The chemical problem at this site on RecX, from Orbaceae, was a mixed surface. Helices presented aliphatic side chains among lysines and polar groups, while neighbouring loops offered aspartates, leucines and exposed backbone. A nanobody had to cover the greasy patches without stranding the polar atoms beside them. All structures were modelled, so every binding effect is a prediction, not a measurement.

Target sequence: MTFSGVEKTLYYKAVQLLAQRSHSTVELKQKLVIYASKKYDNLDSLSKHIEAVINHCLSHHWLDDQDYINQYIAIRARKGYGKHRIVMELKQKGLDSSLISSLIHQKEIDWVQLAYRQVKKKCNSFKNADAQQKVKIRQFLLYRGFSHGDICDVFTLFR

Starting nanobody, numbered sequentially rather than by an antibody scheme: EVQLQASGGGLVQAGGSLRLSCAASGSLGRGSILAWYRQSPGKERELVAKSVDGYTKYADSVKGRFTISNDAAKNTVDLQMNSLKPEDTAVYYCNAIRFPFSYTSLTQRNVWGQGTQVTVSS

Each mutant was built on the parent, the best design up to that point, and compared with it. All replacements were in the binder.

The first mutant was Y55Q/S105Y/L106W/Q108L. In CDR2, Y55 lay against target K38. In CDR3, S105 grazed target K29 and E51, L106 nestled among target K29, S47, I50 and E51, and Q108 hydrogen-bonded to the backbone of target L43, L46 and S47. The mutant was predicted to perform far worse than the parent, with no reliable binding arrangement. Leucine could not supply the glutamine's hydrogen bonds and tryptophan may have been too bulky, but no replacement was isolated.

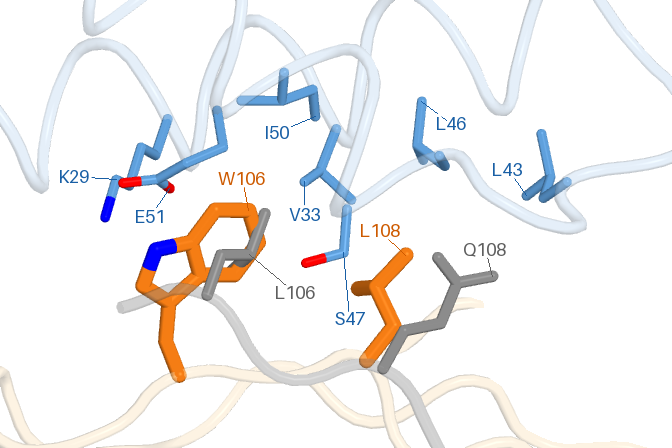
L106W and Q108L near target K29, L43, L46, S47, I50 and E51, with old side chains gray, new ones orange and target residues blue. In every panel, a dashed line is a polar contact in that particular model; only those that persist from model to model count as bonds in the text.

D53G/F101Q/Y103F/Q108A changed CDR2's D53, which rested on target I34, and CDR3's F101, on target V26 and G94. It also changed Y103, on target D96, and the hydrogen-bonding Q108. Predicted binding was far weaker, and the complex could not be placed with confidence. Lost nonpolar surface at 101 or the missing amide at 108 could have contributed, as could the other changes.

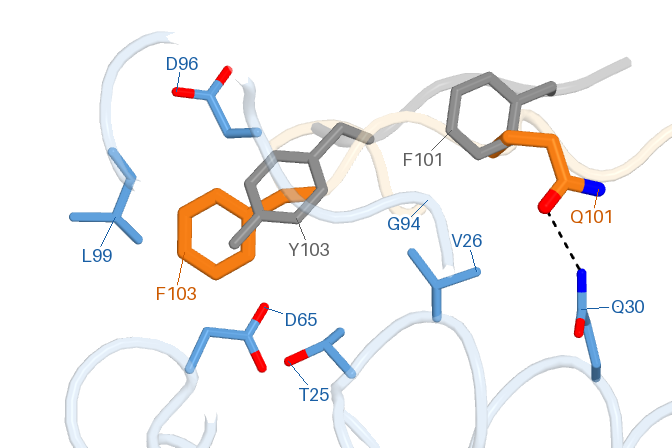
Y103F and F101Q near target V26, Q30, G94 and D96.

Y55F removed the hydroxyl from the ring lying on target K38. The modelled association seemed to hold, and the parent was retained. Phenylalanine kept that contact, and binder K50 gained a salt bridge to target D41. The ring's fit against the lysine's hydrocarbon stem apparently needed no hydroxyl.

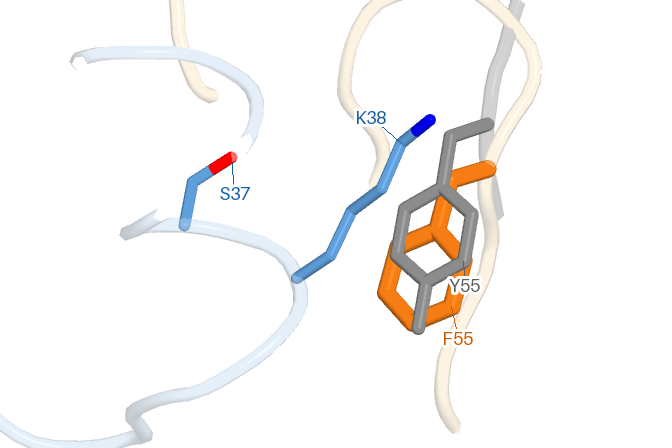
Y55F beside target S37 and K38.

G31I/I33V altered CDR1, where G31 only brushed target V33 and I33 leaned on target S37. This mutant was predicted to outperform the parent and took its place. I31 now covered target Q30 and I34, and the binder's V33 met target L43. Binder V52 settled on target S37, and binder K50 paired with target D41. Added nonpolar coverage plausibly helped, though the two replacements could not be credited separately.

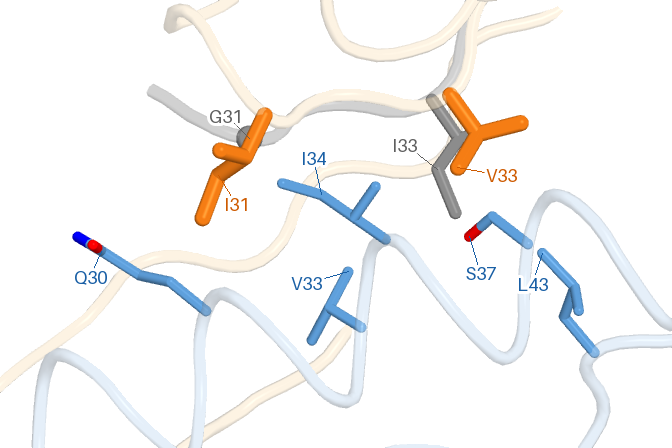
I33V and G31I near target Q30, V33, I34, S37 and L43.

Q108R replaced the amide that bonded to the backbone of target L43, L46 and S47 and to the S47 side chain. Computed binding was weaker. Arginine formed a salt bridge with target D44 and kept hydrogen bonds to L43 and, through its own backbone, S47, but lost the one to L46. An exposed charge pair probably repaid less than the close fit of a compact amide, which both donates and accepts hydrogen bonds.

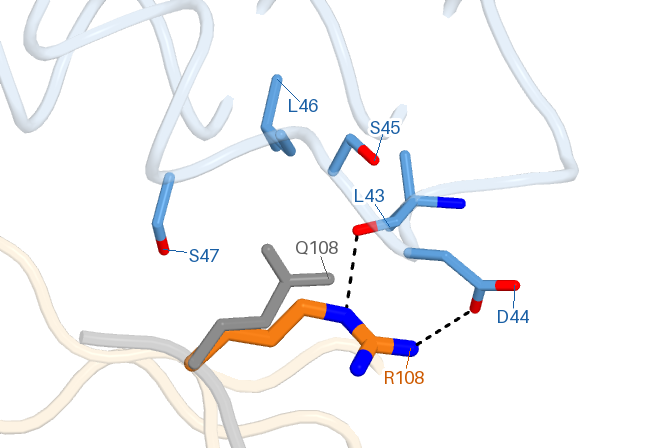
Q108R beside target L43, D44, S45, L46 and S47.

In D53S/L106P, the outgoing aspartate had touched target I34. The leucine had fitted against target S47, I50 and E51, with a backbone hydrogen bond to E51. The predicted association deteriorated sharply, leaving no credible docking. Proline lacks a backbone NH and leucine's reach, and it may have bent CDR3, although a contribution from D53S could not be excluded.

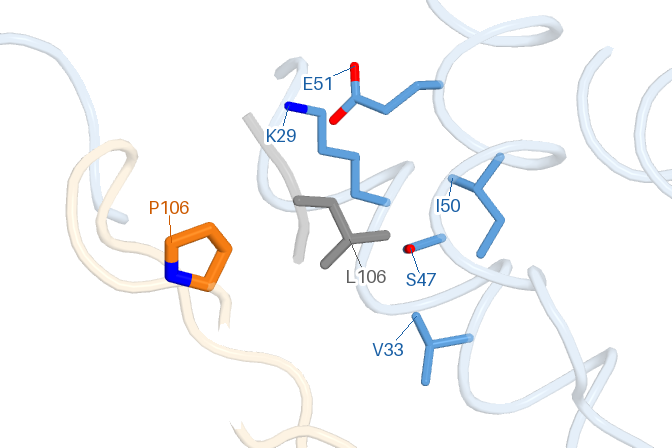
L106P laid onto the parent's pose, near target K29, S47, I50 and E51.

Y55N/Y103W/T107V/Q108E replaced the tyrosines on target K38 and D96, a threonine skimming target S47, and the glutamine bonded to the target's L43–S47 stretch. The mutant was expected to perform far worse than the parent, and its position on the target was unresolved. Glutamate cannot donate hydrogen bonds to backbone carbonyls and would have brought negative charge near target D44, one possible cause among several.

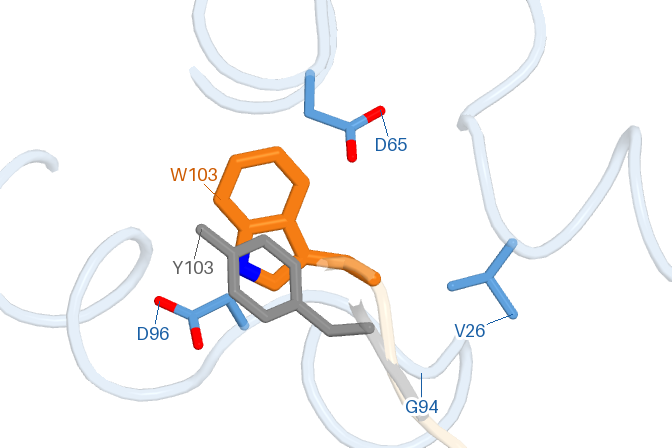
Y103W near target V26, D65, G94 and D96.

F99V shortened the CDR3 side chain that lay across target V33 and L46. Predicted binding was far weaker, with no dependable model of the complex. Valine is also hydrophobic, so the likely deficit was size and shape: it could not span the patch as the ring had.

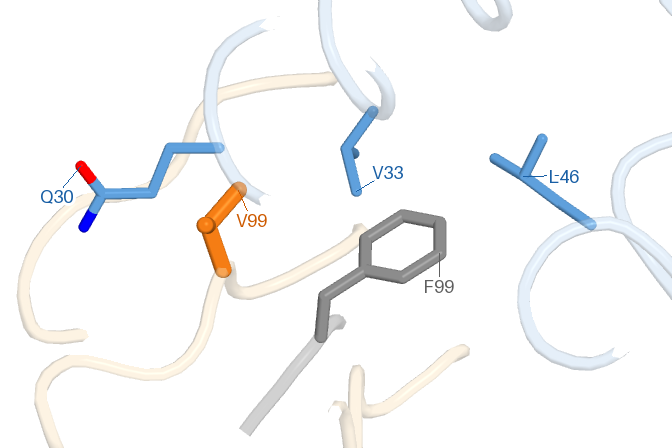
F99V near target Q30, V33 and L46.

Y55L/I97F exchanged the ring on target K38 for an aliphatic chain, and CDR3's isoleucine on target L43 for a ring. The modelled association seemed to deteriorate severely, and no convincing arrangement emerged. Position 55 may have needed a flat face, or position 97 may have lacked room for phenylalanine. The pair could not distinguish these explanations.

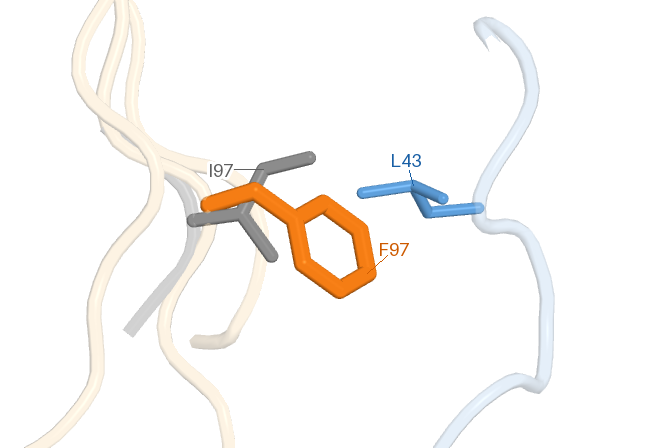
I97F laid onto the parent's pose, beside target L43.

I31V trimmed the side chain covering target Q30 and I34. The mutant was predicted to perform on par with the parent, so isoleucine stayed. Valine kept both contacts and also touched target V33, suggesting that either branched side chain suited this spot.

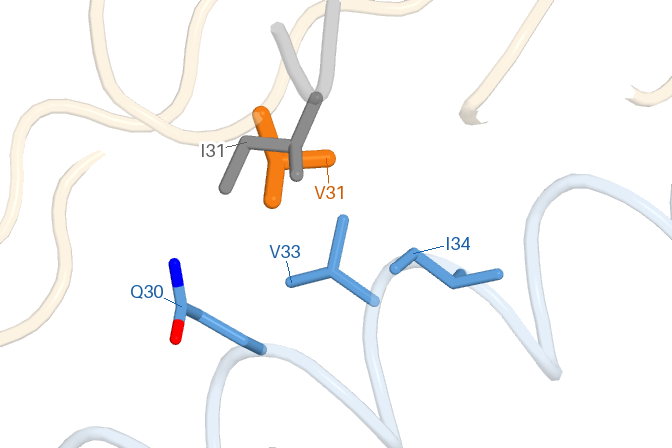
I31V near target Q30, V33 and I34.

F101I replaced a ring that, in this parent, sat on target V26 and Q30. Computed binding was stronger, and the mutant became the parent. Isoleucine kept those contacts and added target K29, to which the backbones of binder S102 and S105 now hydrogen-bonded. The smaller, branched side chain probably let CDR3 settle closer to the helix.

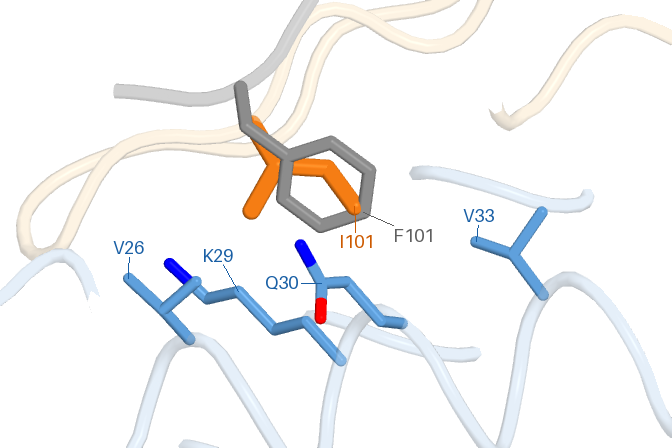
F101I near target V26, K29, Q30 and V33.

S32V changed a CDR1 serine with no persistent target contact. The predicted association deteriorated greatly, and the binder found no well-defined placement. Interface contacts did not explain this. The serine may have supported the loop shape that positioned its two neighbours.

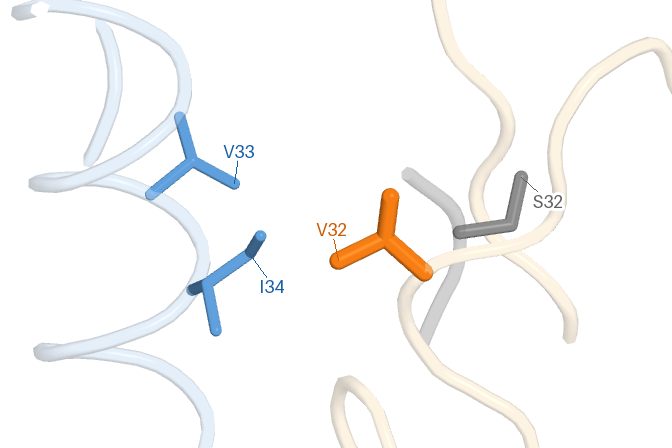
S32V laid onto the parent's pose, near target V33 and I34.

R30P replaced a CDR1 arginine that only glanced off target Q30. The mutant was expected to perform about as well as the parent and was not carried forward. Proline made no lasting contact, so the arginine's charge and reach apparently contributed little.

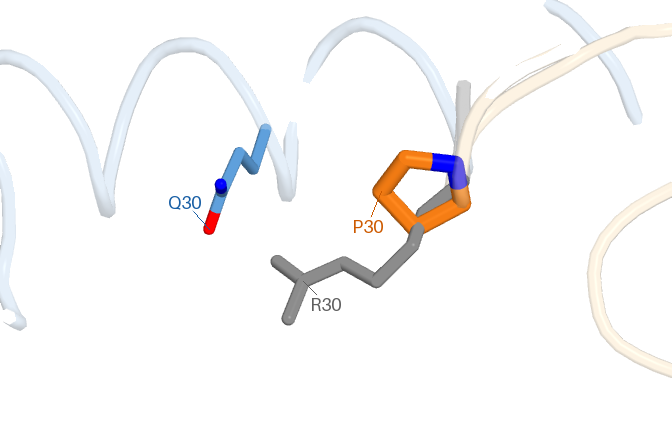
R30P near target Q30.

I97V/P100F/T104S/R109E lay wholly in CDR3. I97 touched target L43 and T104 grazed target K29, while P100 and R109 had no regular partners. Predicted binding was stronger, making this the new parent. V97 and S104 kept the old contacts, and F100 and E109 made no steady ones. Binder framework residue L47 gained contact with target D41 and binder Q108 packed against target S47, while binder L106 lost its backbone bond to target E51. A change in loop shape or charge may have helped, but the contacts identified no responsible replacement.

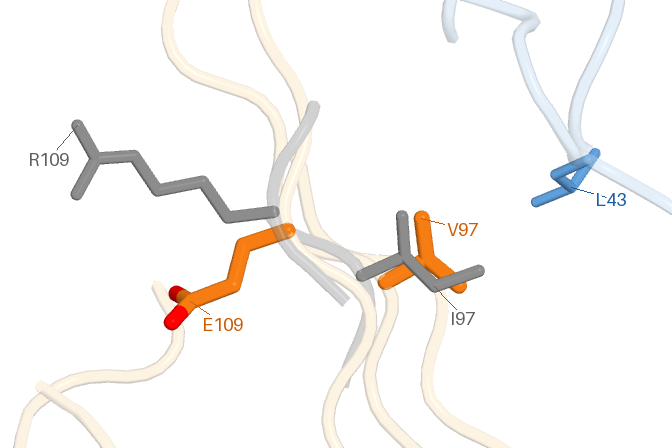
I97V and R109E, with target L43.

V33L/I101L/S102E/L106V changed the binder's V33, on target L43, and I101, on target V26, K29 and Q30. It also changed S102, backbone-bonded to target K29, and L106, set among target K29, V33, S47, I50 and E51. The modelled association seemed to deteriorate, and the parent stood. L33 and E102 preserved the old contacts, but L101 traded target V26 for V33. V106 regained the backbone bond to target E51 yet packed only on K29 and S47. Binder F99 reached target L43, while binder I31 and V97 lost their packing on target Q30 and L43, respectively. Poorer nonpolar fit was a plausible cause, though not traceable to one replacement.

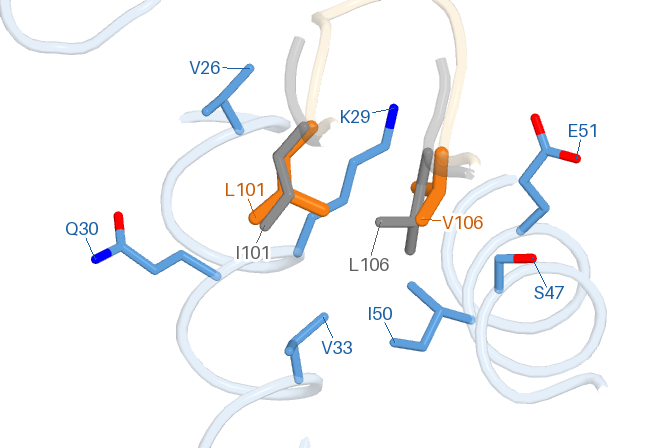
L106V and I101L near target V26, K29, Q30, V33, S47, I50 and E51.

The best design overall carried G31I/I33V/I97V/P100F/F101I/T104S/R109E. It was predicted to bind far better than the start, with a confidently modelled interface.

Final nanobody: EVQLQASGGGLVQAGGSLRLSCAASGSLGRISVLAWYRQSPGKERELVAKSVDGYTKYADSVKGRFTISNDAAKNTVDLQMNSLKPEDTAVYYCNAVRFFISYSSLTQENVWGQGTQVTVSS

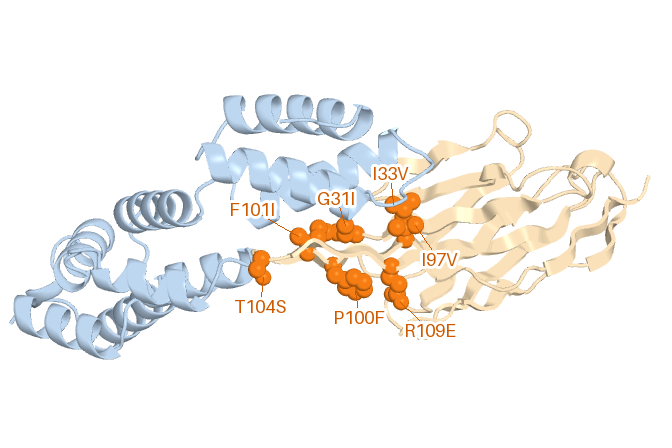
The final complex, with the target pale blue, the binder pale orange and side chains differing from the start as orange spheres.

The predictions favored nonpolar side chains sized to each patch. Binder position 99 needed the reach of phenylalanine over target V33 and L46, whereas 101 did better with isoleucine against target V26, K29 and Q30. Isoleucine or valine at 31 covered target Q30, valines at 33 and 97 met target L43, and either tyrosine or phenylalanine at 55 suited target K38. Leucine at 106 filled the space by target I50, although its alternatives were tried only in combination.

On the polar side, the predictions favored glutamine at binder 108 against the target's L43–S47 backbone, lysines at 50 and 57 facing target D41, and a CDR3 backbone able to hydrogen-bond to target K29. They argued against shrinking binder F99 to valine, trading Q108's hydrogen bonds for a salt bridge, or putting valine at 32, where serine mattered without steadily touching the target.